The surface this minibinder covered was a stretch of β-strands and neighboring loops on a DUF3870 domain-containing protein from Micrococcales, with exposed aromatic side chains among polar and charged ones. The binder lay across it as two helices joined by a loop. Every structure and outcome here came from a computational prediction of the interface, and none from a lab measurement.

Target sequence: MPDSSGPPPAAGPTIFLTGEAKSPSNNPITTQWGLFFIGLVVDTETHVIRAADCTATLSLTVDFVRELLVGRSLLEDDALVESITDRYHGSSQRALAAAVRSAAAKYRDLAADPPDMTP

Starting binder: PSREELERMMEEQLEKIRAFFRAGYAMLERMEGYGPSEEEIERERRELERLQAEVEAEIREYFEELMAQ

Here is the predicted structure of the unmutated complex.
């Protein structure tokens, strides 16, 4: 079966969320960080990342980030960060890892207190 | 550093922040083709706008405190 090169269809119940790298709040100087966003479509029953995008400028870099993240559980962000550390040696390595941590934290908060599902 | 230098440094940081957020908004537009609903995209856009305002305010507050010394 040929791979689909278009956007993957959402399967089952999913949620879309972003993660971001940002300087620590106690340090007012921001000139030394890479700033980075990721966007993730996550299956809420399995917690598996179904689609990913990011703010890298090169399509090859974006494709590699998708390879690292898609098919893996967002709740296992330690494993995701380990993969980034081992396999993603671009200048934005730390920023990507922080963005993944940010997205995982956001996902956990949404699961604990969903804003649209609260009666 | 002089007040003029601090103002220039502040504007440079704000320009970097604005460019960063433009890339984020462009990413959200691309994600519309991957399945998220318009409502989900708009929700994340509002979150990015809120974050941008927070970051720019933090940068301005930092430099204003330095210039007041």
């Amino acid at each position: 079966m040929p791979d689909s090169s278009g956007p993957p269809p959402a399967a089952g119940p999913t949620i879309f969320l972003t993660g971001e790298a940002k300087s620590p709040s106690n340090n007012p100087i921001t000139t030394q960080w890479g700033l980075f966003f990721i966007g993730l479509v996550v299956d809420t029953e399995t917690h598996v990342i179904r689609a990913a995008d990011c703010t890298a400028t090169l399509s090859l870099t974006v494709d590699f980030v998708r390879e690292l993240l898609v098919g893996r559980s967002l709740l296992e962000d330690d494993a995701l960060v380990e993969s980034i550390t081992d396999r993603y040696h671009g200048s934005s390595q730390r920023a990507l890892a922080a963005a993944v941590r940010s997205a995982a934290a956001k996902y956990r908060d949404l699961a604990a207190d969903p804003p649209d599902m609260t009666p | 550093p002089s007040r003029e230098e601090l103002e220039r440094m502040m504007e440079e940081q704000l320009e970097k922040i604005r460019a960063f957020f433009r890339a984020g908004y462009a990413m959200l537009e691309r994600m519309e083709g991957y399945g998220p609903s318009e409502e989900e995209i708009e929700r994340e856009r509002r979150e990015l706008e809120r974050l941008q305002a927070e970051v720019e305010a933090e940068i301005r507050e930092y430099f204003e405190e330095l210039m007041a010394q």

Each design was built from, and compared with, the best one so far, which I'll call the reference. Mutations always refer to the binder.

Design 1 was Gln13Ser + Leu28Tyr, both in the first helix. Gln13 had only grazed target Thr31, while Leu28 rested on target Phe16. Predicted affinity was lower than for the reference. The variant could not be placed reliably, so its contacts were unknown, though tyrosine may have been too bulky beside Phe16.

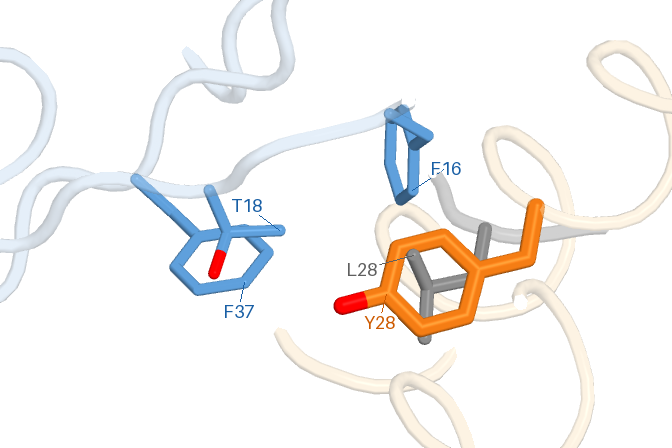
Leu28Tyr, with the old side chain in gray, the new one in orange, and target Phe16, Thr18 and Phe37 in blue. Here and below, any dashes link polar atoms that lie close in one sampled model; only those that persist from model to model count as bonds in the text.

Design 2 was Arg30Ile + Tyr62Ile. Arg30, in the first helix, had formed a salt bridge with target Asp53 and a hydrogen bond to the target's Cys54 backbone. Tyr62, in the second, lay against target Pro28 and Ile29. The modelled grip loosened, and no dependable pose emerged. Isoleucine cannot make arginine's polar contacts, but either mutation could have been responsible.

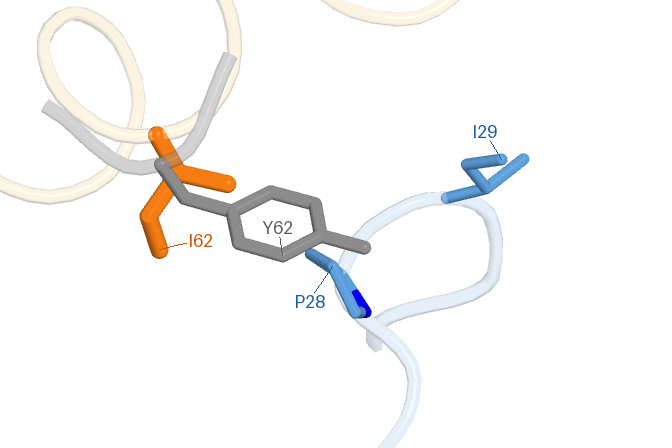
Tyr62Ile beside target Pro28 and Ile29.

Design 3 was Arg30Tyr + Pro36Phe + Glu58Tyr. Arg30 had paired with target Asp53, and second-helix Glu58 with target Lys22, while Pro36 in the loop sat on target Phe16 and Val41. Predicted association was strongly disfavored relative to the reference. There was no trustworthy pose, but trading salt bridges for bulky rings was a plausible cause.

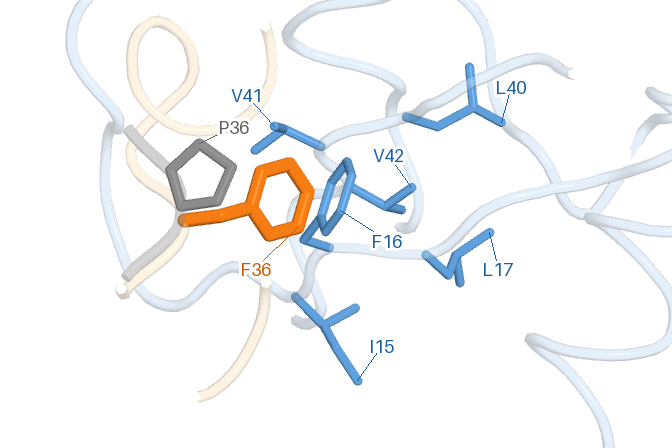
Pro36Phe, overlaid on the reference pose, near target Phe16 and Val41.

Design 4 was Arg30Lys + Ile41Leu, changing the partner of target Asp53 and a second-helix residue that touched target Phe16. Computed recognition of the target was poorer than in the reference, and the binding geometry was uncertain. Lysine keeps the charge but lacks arginine's broad hydrogen-bonding group, and leucine branches differently from isoleucine, so either could have spoiled the fit.

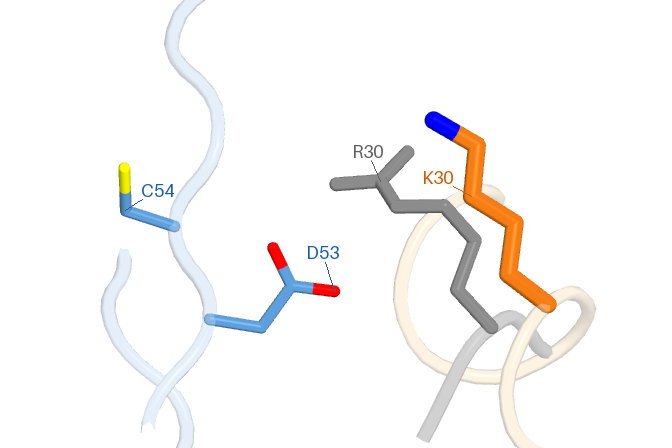
Arg30Lys, overlaid on the reference pose, with target Asp53 and Cys54.

Design 5 was Met27Tyr alone. This first-helix methionine had nestled among target Phe37, Ile38, Gly39, Asp53, Cys54 and Thr55. The mutant was predicted to bind less avidly than the reference. Its placement was unresolved, but a rigid ring probably fitted poorly where a flexible chain had followed the surface.

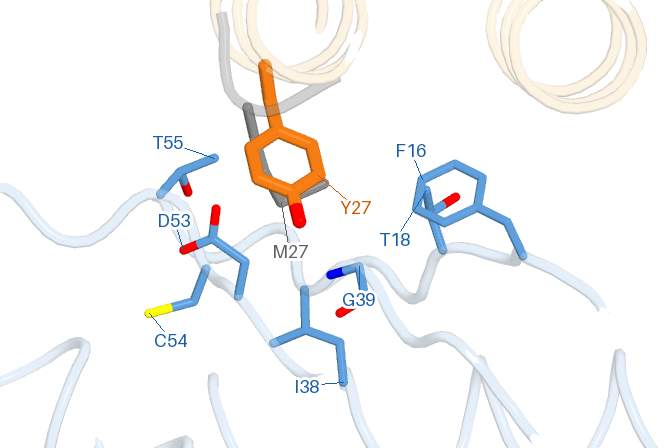
Met27Tyr among target Ile38, Gly39, Asp53, Cys54 and Thr55.

Design 6 was Gly24Asn + Pro36Met + Glu40Trp. First-helix Gly24 had brushed target Phe37 and Thr55, and Pro36 had covered target Phe16 and Val41. Glu40, in the second helix, leaned on that same phenylalanine and hydrogen-bonded to its backbone. Introducing these mutations decreased predicted affinity. With no reliable pose, crowding, a changed loop and a lost hydrogen bond all remained possible explanations.

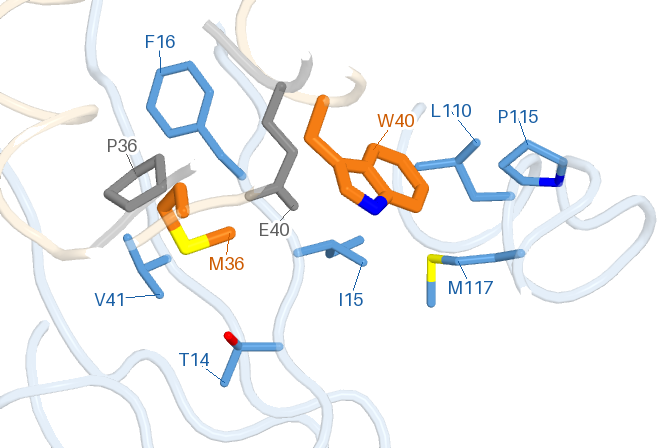
Pro36Met + Glu40Trp near target Ile15, Phe16, Val41 and Met117.

Design 7 was Met27Val + Glu40Thr + Leu48Val. Met27 had filled the patch around target Gly39, Glu40 had held target Phe16, and second-helix Leu48 had touched target Phe37. Predicted affinity was far lower than for the reference. No convincing complex resulted, perhaps because the shorter, β-branched side chains reached less far and suit helices less well.

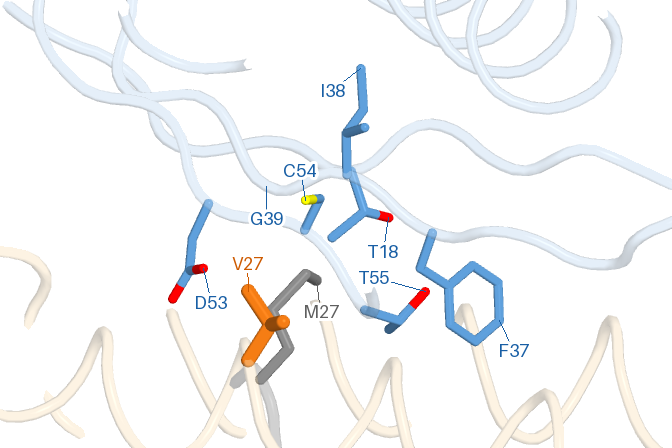
Met27Val, overlaid on the reference pose, with target Phe37, Gly39 and Thr55.

Design 8 was Met31Leu, at a first-helix position touching target Phe16 and Asp53. The computed grip loosened, so the starting binder remained the reference. The variant's contacts could not be read with confidence, but leucine may have lacked the reach this spot needed.

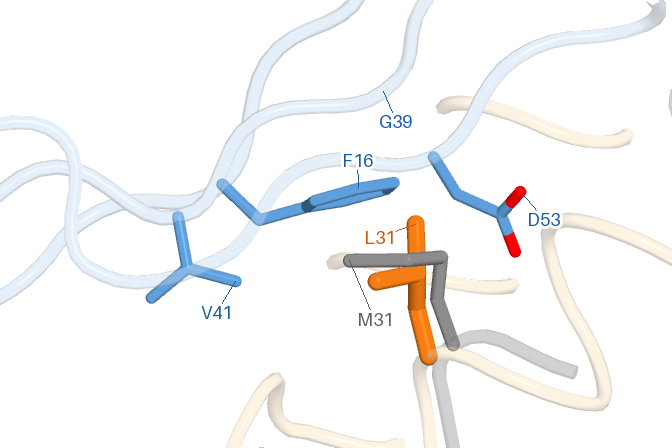
Met31Leu with target Phe16, Gly39, Val41 and Asp53.

Design 9 was Phe20Gln + Glu39Gly + Arg60Glu. First-helix Phe20 had lain on target Leu35, Phe36 and Phe37, whereas Glu39 and Arg60, in the second helix, had no consistent target contact. Predicted association was strongly favored over the reference, and this design took its place. Gln20 sat against target Gly34 and hydrogen-bonded to the target's Leu35 backbone. Binder Gln13, Lys16 and Phe21 also gained contacts with target Trp33, Gln32 and Leu35, respectively. An amide that satisfied exposed backbone may have helped seat the helix, although its share could not be separated from the other mutations.

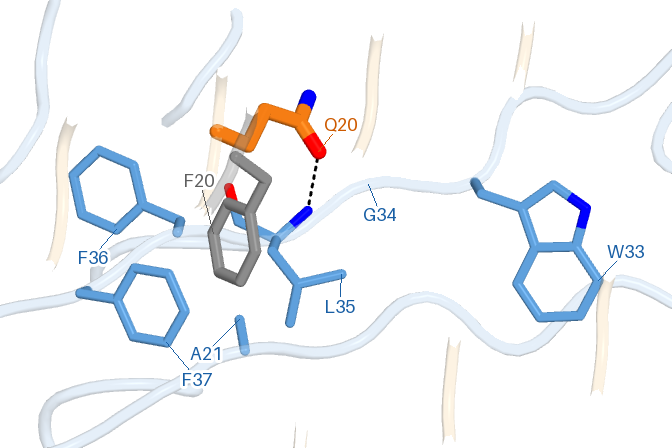
Phe20Gln with target Trp33, Gly34, Leu35, Phe36 and Phe37.

Design 10 was Met31Phe, replacing the methionine against target Phe16 and Asp53. Predicted recognition improved, and this became the reference. The ring kept those partners and added target Pro2, Gly39 and Val41, while binder Lys16 gained a hydrogen bond to the target's Trp33 backbone. Glycine leaves room on the face of a strand, and a broad ring probably filled it better than methionine or leucine.

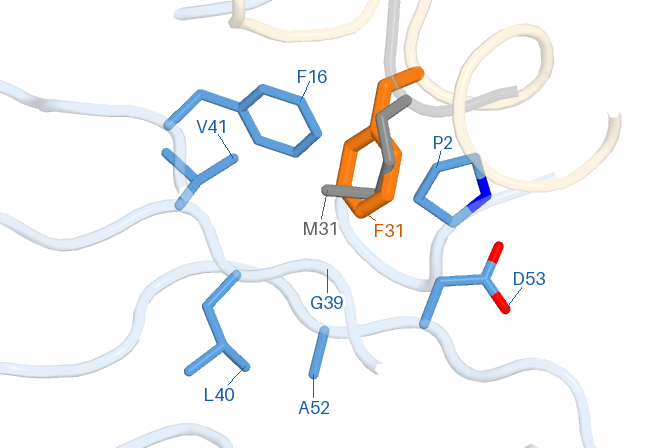
Met31Phe with target Pro2, Phe16, Gly39, Val41 and Asp53.

Design 11 was Glu44Asp + Glu47Arg, in the second helix. Glu44 had run along target Phe16, Leu17 and Thr18, hydrogen-bonding to the threonine's side chain and backbone. Glu47 had formed a salt bridge with target Lys106. The mutant was expected to bind far less avidly than the reference. Asp44 lost those hydrogen bonds, and Arg47, despite bonding to target Thr18 and Glu20, put positive charge beside Lys106. Shorter reach and repulsion may both have contributed.

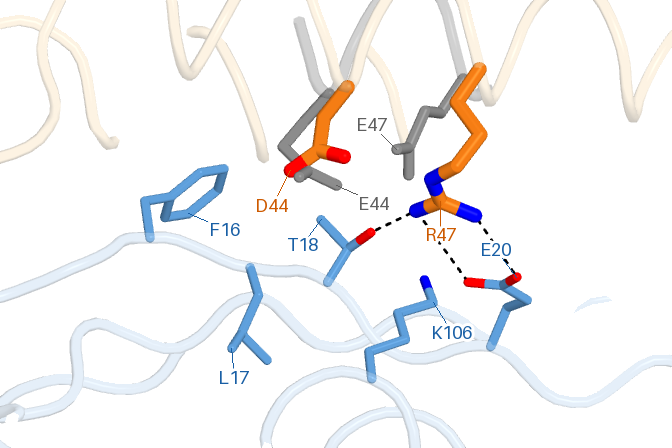
Glu44Asp + Glu47Arg with target Phe16, Thr18, Glu20 and Lys106.

Design 12 was Met9Leu + Phe31Leu + Glu40Trp. First-helix Met9 had skimmed target Ile29, Phe31 had covered the patch around target Gly39 and Val41, and Glu40 had bonded to the target's Phe16 backbone. These mutations greatly decreased predicted affinity. Leu9 made no lasting contact, Leu31 missed target Pro2 and Val41, and Trp40 left Phe16 for target Ile15, Leu110, Pro115 and Met117. Binder Gln13, Lys16 and Arg30 also lost hydrogen bonds to the target backbone. The new packing apparently did not repay these losses.

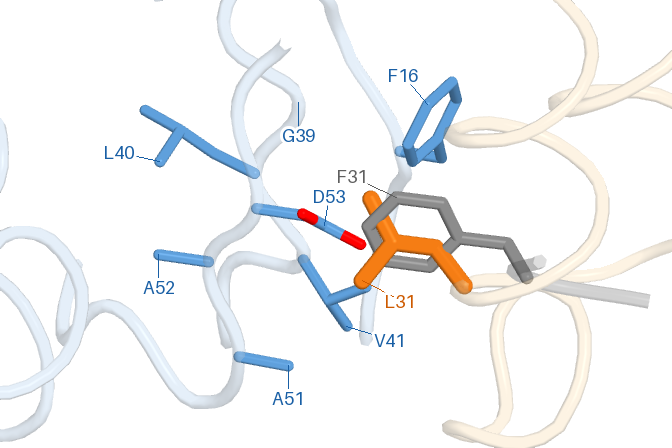
Phe31Leu with target Phe16, Gly39, Val41 and Asp53.

Design 13 was Gln20Glu. The glutamine had touched target Gly34 and Leu35, bonding to the latter's backbone. The modelled grip neither tightened nor loosened appreciably, and the reference stayed. Glu20 still met Gly34 and bonded to the Leu35 backbone, suggesting that hydrogen bonding mattered more here than charge.

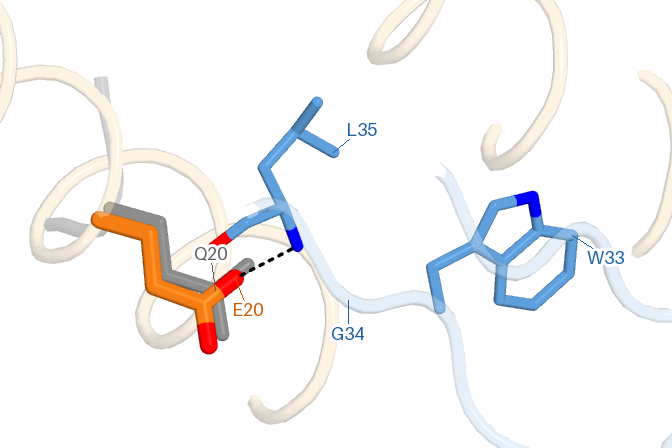
Gln20Glu beside target Trp33, Gly34 and Leu35.

Design 14 was Glu44Met + Phe63Ile. Glu44 had hydrogen-bonded to target Thr18, and Phe63, late in the second helix, had rested on target Trp33. Predicted association was strongly disfavored relative to the reference. Met44 still touched target Phe16 and Thr18, but without hydrogen bonds. Ile63 met target Ile29 instead of Trp33, and binder Tyr62 also lost the tryptophan. As in design 11, losing the Thr18 bonds was a likely cost, though never tested alone.

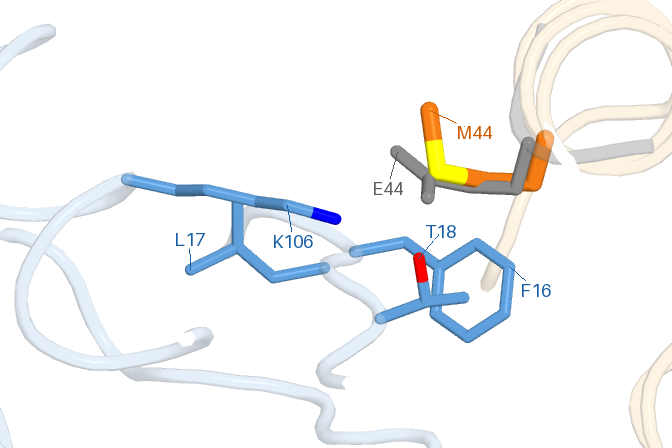
Glu44Met with target Phe16, Leu17, Thr18 and Lys106.

Design 15 was Met27Leu, where methionine had spanned target Phe37 to Gly39 and Asp53 to Thr55. Computed recognition was poorer than in the reference. Leucine kept most of these partners but missed Gly39, and binder Lys16 and Val55 lost contacts with target Trp33 and Lys22, respectively. Together with the tyrosine and valine designs, this suggested a need for a long, unbranched chain.

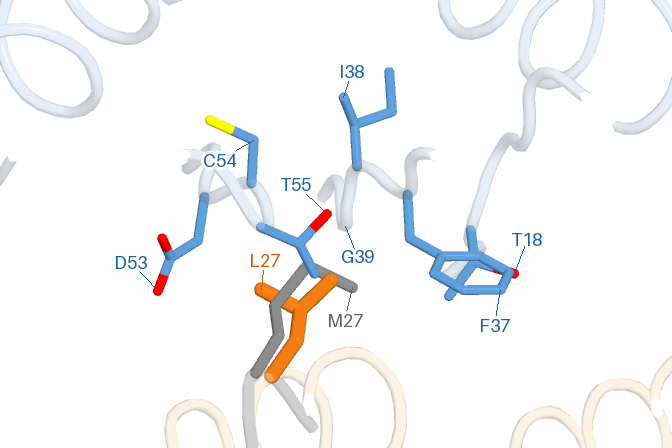
Met27Leu with target Phe37, Gly39, Asp53 and Thr55.

Design 16 was Tyr34Arg + Leu48Ile. Tyr34, in the loop, had made only glancing contact with target Met1, Pro2 and Gly6, and Leu48 had lain on target Phe37. The mutant was predicted to bind more avidly and became the reference. Arg34 had no stable partner, Ile48 still met Phe37, and binder Ile17 gained target Gly34. That last contact had also appeared in design 13 without benefit, so the contacts did not clearly explain the gain.

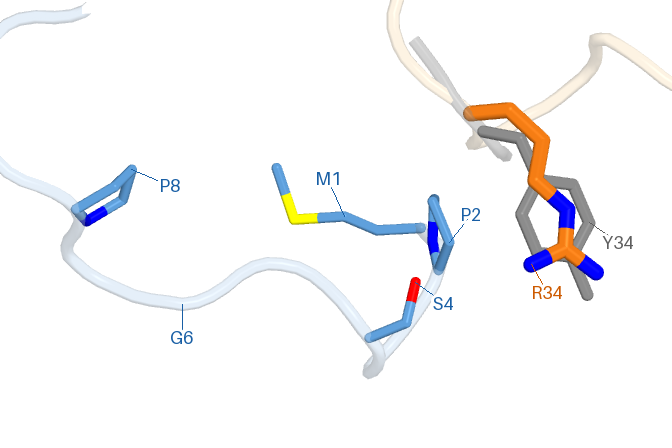
Tyr34Arg near target Met1, Pro2 and Gly6.

Design 17 was Glu40Ile. Glu40 had touched target Phe16 and Met117 and hydrogen-bonded to the Phe16 backbone. The mutation decreased predicted affinity. Ile40 still rested on Phe16, but its Met117 contact and the backbone bond were gone, as was a bond from binder Arg43 to the same backbone. Nonpolar contact seemed a poor substitute, consistent with the tryptophan designs, while threonine had perhaps been too short.

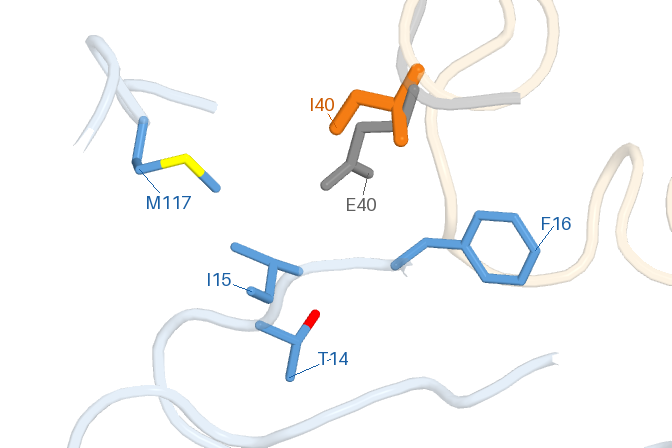
Glu40Ile with target Thr14, Ile15, Phe16 and Met117.

The best overall was design 16, carrying Phe20Gln + Met31Phe + Tyr34Arg + Glu39Gly + Leu48Ile + Arg60Glu. It was predicted to bind far better than the starting binder, with a confidently modelled interface.

Final binder: PSREELERMMEEQLEKIRAQFRAGYAMLERFEGRGPSEGEIERERREIERLQAEVEAEIEEYFEELMAQ

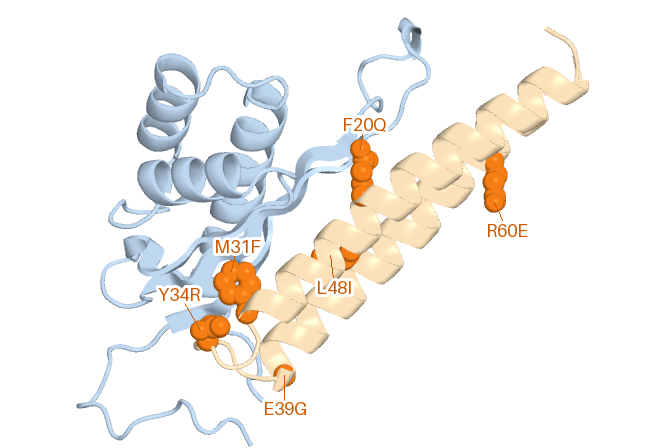
The final complex, with the target in pale blue, the binder in pale orange and the mutated side chains as orange spheres.

Taken together, the predictions favored a hydrophobic center over target Phe16, Phe37, Gly39 and Val41. Single mutations supported flexible methionine at binder position 27 and phenylalanine at 31, with binder Phe21, Leu28, Pro36, Ile41 and Ile48 packed around them. Further along, binder Ile17, Ile59, Tyr62 and Phe63 gathered around target Trp33.

Around that center, they favored polar side chains long enough to reach the target backbone: glutamine or glutamate at binder position 20, glutamate at 40 and, on the weaker evidence of combined mutations, glutamate at 44 and arginine at 30. Charges were complementary, with binder Arg30 facing target Asp53, binder Glu44 and Glu47 facing target Lys106, and binder Glu58 facing target Lys22. The changes to avoid, by these predictions, were branched or bulky residues at 27, leucine at 31, shorter or nonpolar replacements for the backbone-bonding residues, and probably positive charge beside target Lys106.